# Reworking an antibody Fv against a Deinococcus excisionase family protein

The target is an excisionase family DNA binding protein from Deinococcus yavapaiensis KR-236, or possibly one domain of it.

Target sequence: MSDGVPNVLSLSVTADVLGVSYETLRGQADRGHVACVQFTPRGKRWVRREEVERLARMLHVIPDFSHAL

Starting Fv: VH: QVQLQQWGAGLLKPSETLSLTCAVYGGSFSGYYWSWIRQPPGKGLEWIGEIDHSGKTSYNPSLKSRVTISVDTSKNQFSLKLSSVTAADTAVYYCARFKYGDYDTYSANWGQGTLVTVSS VL: DVVMTQSPLSLPVTPGEPASISCRSSQSVVDSFGINYLDWYLQKPGQSPQLLIYLASNRASGVPDRFSGSGSGTDFTLKISRVEAEDVGVYYCMQRISDTITFGQGTKVEIK

The site combines helical residues (L11, S12, Y22, R26, D30 and R31) with loop residues (V8, S10 and the stretch from Q38 to W46). Antibody residues are marked VH or VL, and unmarked residues belong to the target. Numbering runs sequentially along each chain. Every structure and outcome here is computed, and nothing has been measured.

At the start, VH E50 forms a salt bridge with R42, while VH Y33, VH Y100 and VL I101 pack against that arginine and the CDR-L3 backbone hydrogen-bonds to it. CDR-H3 reaches Y22, R26, D30 and R45, and CDR-L1 lies along the loop. Each candidate is built on the baseline, the best design so far, and compared with it.

## 1. VL T100I and VL I101V

These changes in CDR-L3 appear to leave predicted binding unaffected. VL position 100 only grazes R42, whether threonine or isoleucine. VL I101 packs on R42, and the shorter valine hardly reaches it. That packing may be worth little, though the pair does not test it separately. The baseline stays.

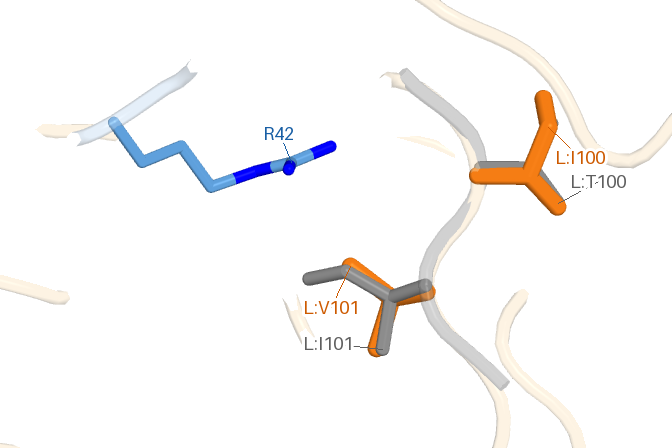
VL T100I and VL I101V beside R42, with old side chains in gray, new ones in orange and target residues in blue. Throughout, dashed lines are the polar contacts of just the one model drawn; only those that persist from model to model count as bonds in the text.

## 2. VH G101L

In a word, the prediction for VH G101L is worse. The CDR-H3 glycine makes a backbone-to-backbone hydrogen bond with R42, and with leucine there is no reliable pose to examine. The loop, as it sits in this baseline, may not readily accommodate the side chain, but that is a guess. The glycine stays.

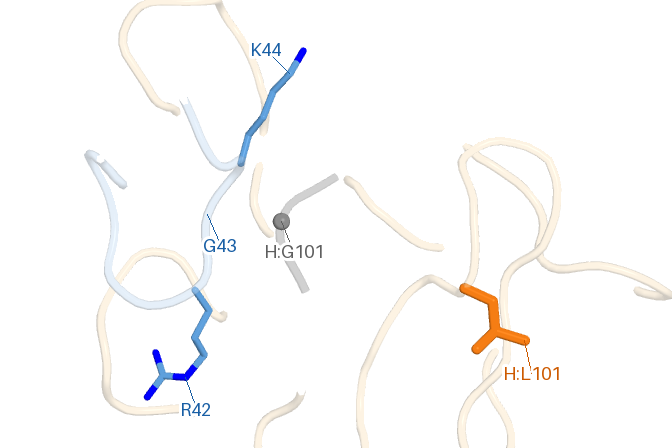
VH G101L laid onto the earlier design's pose, near R42, G43 and K44.

## 3. VH D52N and VL I97L

The computed effect of this pair on binding is neutral. VH position 52, in CDR-H2, has no consistent contact as either aspartate or asparagine. In CDR-L3, leucine packs on T40 as VL I97 does. VH D102 picks up packing on L11, with no evident benefit, and neither change is kept.

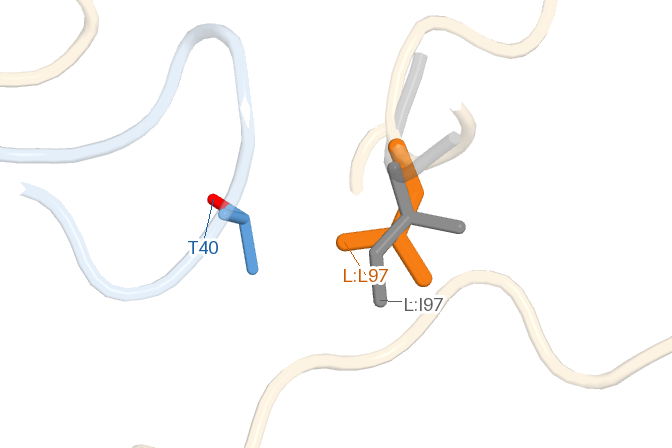
VL I97L next to T40.

## 4. VH T105F and VL I97F

Against the baseline, these two phenylalanines are predicted to make a poorer binder. VH T105 in CDR-H3 hydrogen-bonds to R26, which a phenylalanine side chain cannot do, and VL I97 packs on T40, where a ring may be too bulky. The candidate does not settle into a dependable pose, so either change could be responsible. Both are dropped.

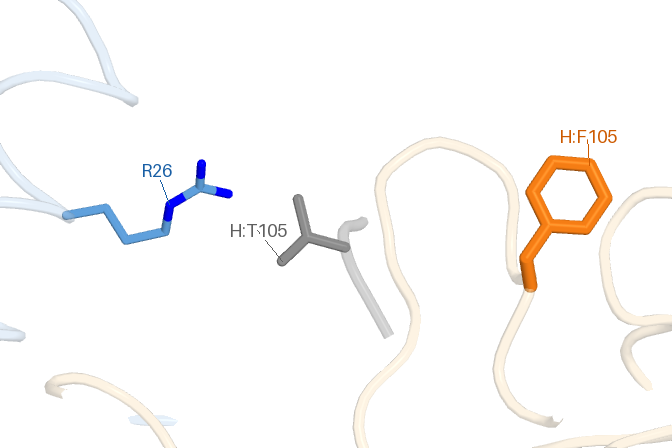
VH T105F laid onto the earlier design's pose, beside R26.

## 5. VL I97L

Modelled in complex with the target, VL I97L alone seems no different as a binder. Packing on T40 persists, as one might expect from an aliphatic side chain of the same size. Read alongside candidate 3, this suggests that VH D52N is also close to neutral. The baseline is unchanged.

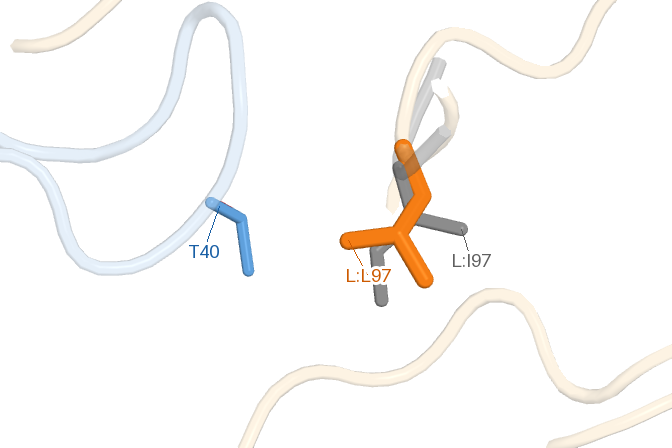
VL I97L at its contact with T40.

## 6. VH S30Y and VL I97P

Together these changes appear to enhance predicted binding. VH S30 in CDR-H1 has no lasting contact, whereas tyrosine reaches the helix and packs on the target's D30 and R31. VL P97 keeps the packing on T40 and may stiffen CDR-L3.

Elsewhere, VH T105 gains packing on Y22, and VL Y37 and VL R96 gain hydrogen bonds to the backbones of K44 and R42, respectively. Added surface and a steadier loop are both plausible reasons, and I cannot separate them. Both changes enter the baseline.

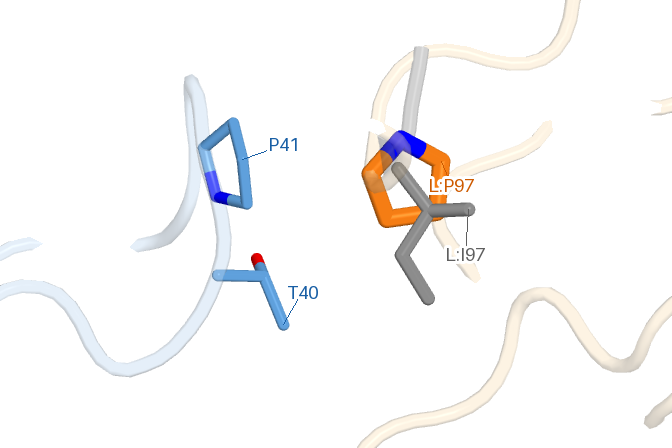
VL I97P beside T40 and P41.

## 7. VH Y103D

I would sum up the prediction for VH Y103D as much better. The CDR-H3 tyrosine only brushes K44. Aspartate forms a salt bridge with it, hydrogen-bonds to S10, S12 and the S12 backbone, and packs on S12 and Y22. Its own backbone also bonds to Y22.

Serine hydroxyls, a backbone amide and a nearby lysine make a natural home for a carboxylate, which probably explains the gain. VH D102 loses a hydrogen bond to Y22 and VH T105 its packing there, evidently an affordable price. The aspartate is carried forward.

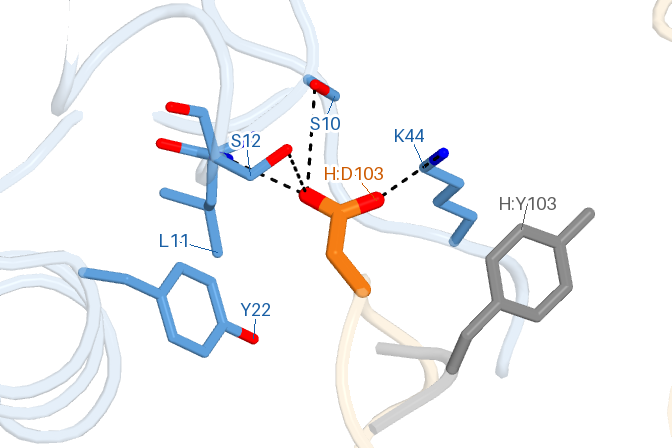
VH Y103D among S10, L11, S12, Y22 and K44.

## 8. VL I35W and VL I101W

The predicted effect of these tryptophans on binding is strongly unfavorable. In the baseline, VL I35 in CDR-L1 packs on K44 and VL I101 on R42. The candidate adopts a different pose, with VL W35 on Q28, H33 and M58, and VL W101 on H60. These contacts lie outside the original site, so I suspect that one or both rings are too large for the original fit. Neither is kept.

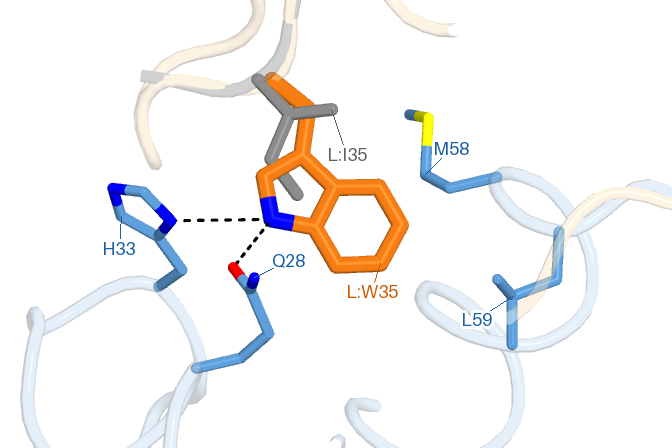
VL I35W near Q28, H33, M58 and L59, with the old binder laid onto the new pose.

## 9. VH Y30S and VL F33E

With these changes, the Fv is expected to bind less well than the baseline. Returning VH position 30 to serine gives up the packing on R31 and leaves only a glancing contact with D30. In CDR-L1, VL F33 packs on V8, F39 and W46. Glutamate retains the aromatic neighbors but loses V8, and it puts a charge against a hydrophobic patch. Either change could account for the decline, and both are discarded.

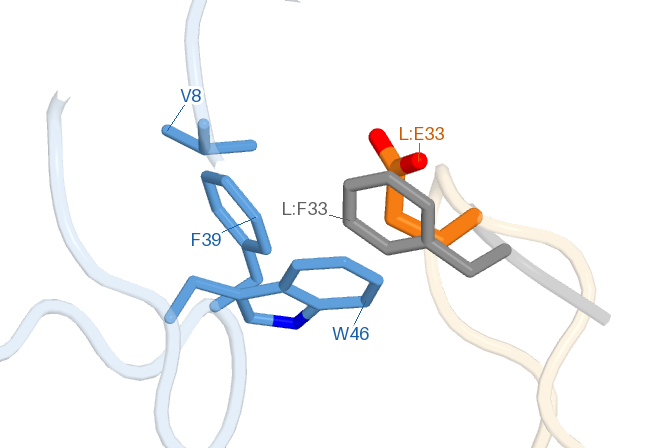
VL F33E against V8, F39 and W46.

## 10. VH D102E and VL Y37H

In the modelled complex, this variant looks a far weaker binder. VH D102 packs on L11 and forms a salt bridge with R45, despite lying near the like charge of D30. VL Y37 in CDR-L1 packs on G43 and hydrogen-bonds to the K44 backbone.

No trustworthy pose emerges. Glutamate keeps the charge but is longer, and histidine is shorter than tyrosine, so reach may matter at one or both positions. The baseline stands.

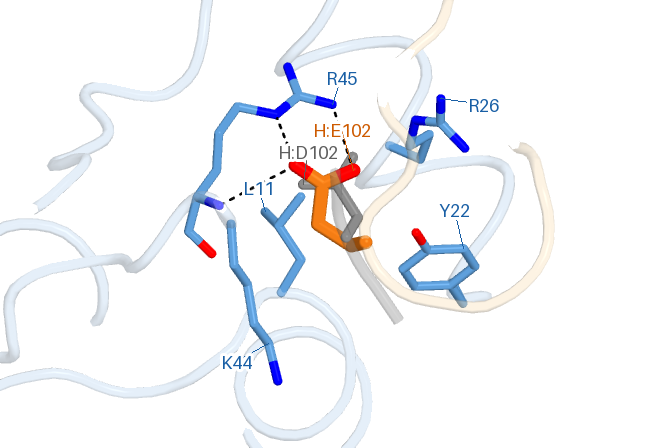
VH D102E with L11, Y22, R26, K44 and R45.

## 11. VH D103V

This change appears to impair predicted binding severely. Valine is close to aspartate in size, but its side chain can neither hydrogen-bond to S10 and S12 nor pair with K44, and the model finds no convincing pose. As a lone change, it supports the inference that this pocket needs the carboxylate's chemistry as well as a compact shape. VH D103 stays.

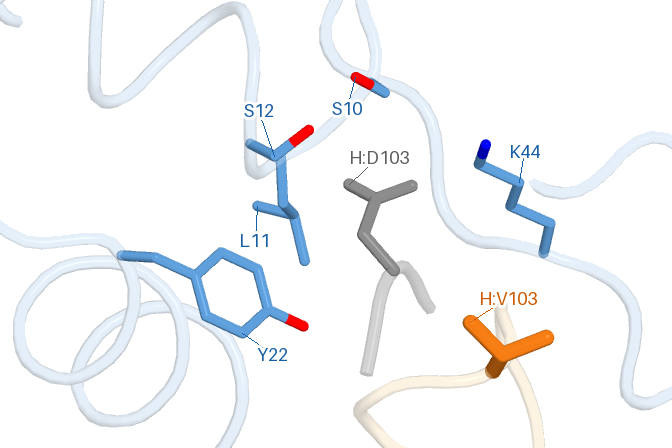
VH D103V laid onto the earlier design's pose, among S10, L11, S12, Y22 and K44.

## 12. VL R96N and VL P97K

My short verdict on the prediction for this CDR-L3 pair is much worse. The local contacts do not explain it: VL N96 keeps the backbone hydrogen bond to R42, and VL K97 still packs on T40.

Farther away, VH D103 loses its bond to the S12 backbone and VH D102 its packing on L11. In exchange, VH Y33 bonds to the P41 backbone, VH T105 packs on R26, and VH K99 escapes the like charge of R26. The Fv may have shifted at the expense of the serine pocket. Neither change is retained.

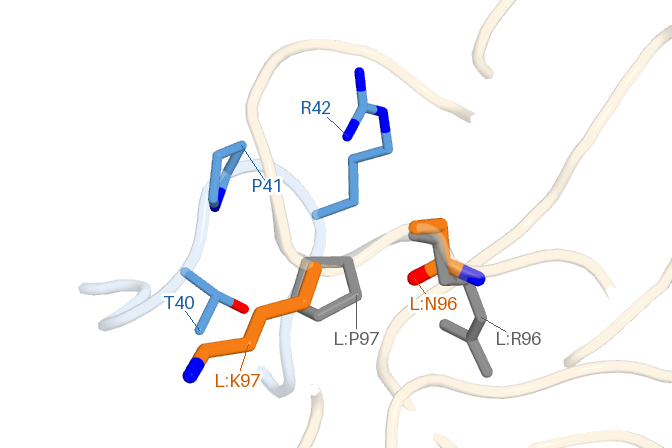
VL R96N and VL P97K near T40, P41 and R42.

## 13. VH Y30H and VH D103I

The computed effect on binding here is heavily unfavorable, and the pose is too uncertain to interpret. Histidine offers a smaller ring where VH Y30 packs on D30 and R31. Isoleucine removes the carboxylate that engages S10, S12 and K44. Given the valine result, VH D103I could well be enough to explain the loss, so we learn little about the histidine. Both are dropped.

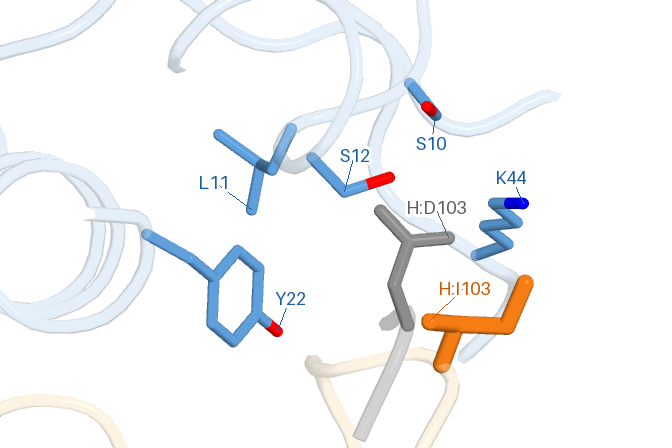
VH D103I laid onto the earlier design's pose, with S10, L11, S12, Y22 and K44.

## 14. VH G101L and VL D99T

Compared with the baseline, this pair is predicted to make a better binder. By now the backbone of VH G101 bonds with that of R45, and leucine preserves this while adding packing on G43 and K44. VL T99 in CDR-L3 keeps the aspartate's backbone hydrogen bond to R42. VH Y100 also gains packing on D30, and VH D104 a backbone bond to Y22.

The same leucine fares worse in candidate 2, whose baseline has the glycine paired with R42. CDR-H3 may now sit in a way that leaves room for it, although VL D99T could also be responsible. Both changes join the baseline.

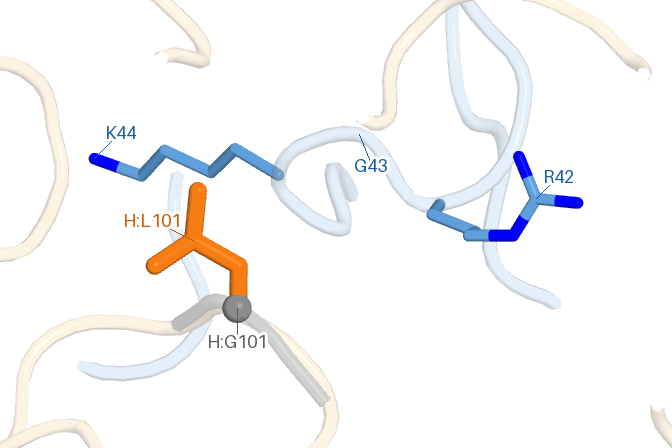
VH G101L beside R42, G43 and K44.

## 15. VH Y33D and VL Y37S

Modelled with the target, this variant seems a much weaker binder. VH Y33 in CDR-H1 hydrogen-bonds to Q38 and packs on R42, whereas aspartate scarcely reaches the arginine despite its complementary charge. VL S37 loses the tyrosine's hold on G43 and the K44 backbone.

VH D102 gains packing on R45, but VH Y100 loses D30, and VH D103 loses its bonds to the L11 and S12 backbone. Both replacements are probably too short, though their shares of the loss are unknown. The tyrosines stay.

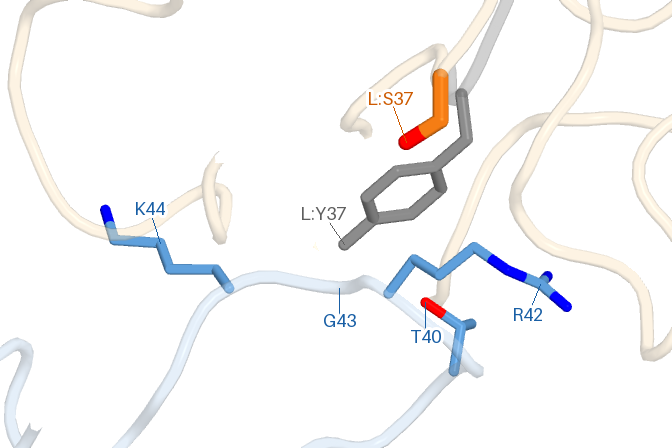
VL Y37S near T40, R42, G43 and K44.

## 16. VH Y33W and VH E50W

These changes appear to impair predicted binding badly, and no credible pose results. VH W33 lacks the tyrosine hydroxyl that probably makes the bond to Q38, and VH W50 removes the CDR-H2 salt bridge with R42. Two large rings may also crowd the arginine. Neither change is kept.

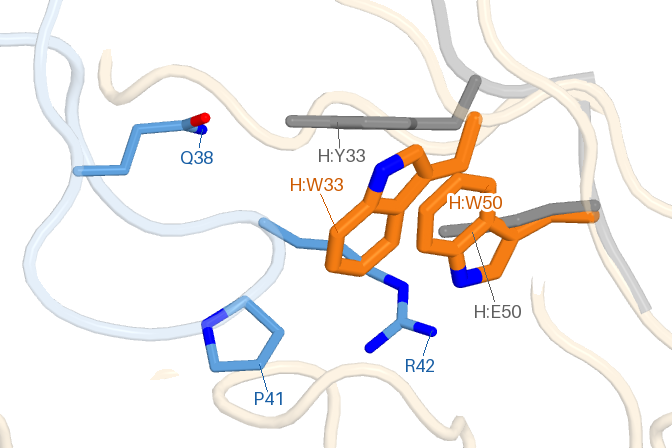
VH Y33W and VH E50W laid onto the earlier design's pose, around Q38, P41 and R42.

## The resulting design

The best design overall is candidate 14, which carries VH S30Y, VH G101L, VH Y103D, VL I97P and VL D99T. It is predicted to bind far better than the starting Fv, and its interface is modelled with confidence.

Final Fv: VH: QVQLQQWGAGLLKPSETLSLTCAVYGGSFYGYYWSWIRQPPGKGLEWIGEIDHSGKTSYNPSLKSRVTISVDTSKNQFSLKLSSVTAADTAVYYCARFKYLDDDTYSANWGQGTLVTVSS VL: DVVMTQSPLSLPVTPGEPASISCRSSQSVVDSFGINYLDWYLQKPGQSPQLLIYLASNRASGVPDRFSGSGSGTDFTLKISRVEAEDVGVYYCMQRPSTTITFGQGTKVEIK

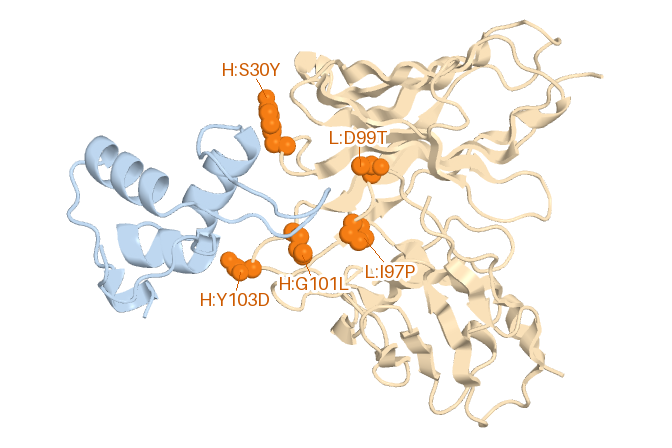
The whole final complex, with the target in pale blue, the binder in pale orange and the side chains that differ from the start as orange spheres.

## What this target wants

Most clearly, the predictions favor aspartate at VH 103, hydrogen-bonded to S10, S12 and the adjacent backbone and paired with K44. Tyrosine and valine both do much worse there in direct comparisons. The flanking VH D102 and VH D104 meet R45 and R26, completing an acidic loop against a basic surface.

The remaining preferences rest largely on paired changes and are less certain. Around R42, the models favor VH E50 for charge, VH Y33 for packing and its bond to Q38, and a CDR-L3 backbone placed to hydrogen-bond, with a compact proline on T40. They also favor aromatic side chains at VH 30 against D30 and R31, at VL 33 against F39 and W46, and at VL 37, where tyrosine reaches the K44 backbone. Leucine at VH 101 suits G43 and K44, but is favored only in the later background, alongside VL T99.

The predictions argue against hydrophobic residues at VH 103, paired tryptophans along the target's loop, shortening the tyrosines at VH 33 and VL 37, and combining VL R96N with VL P97K.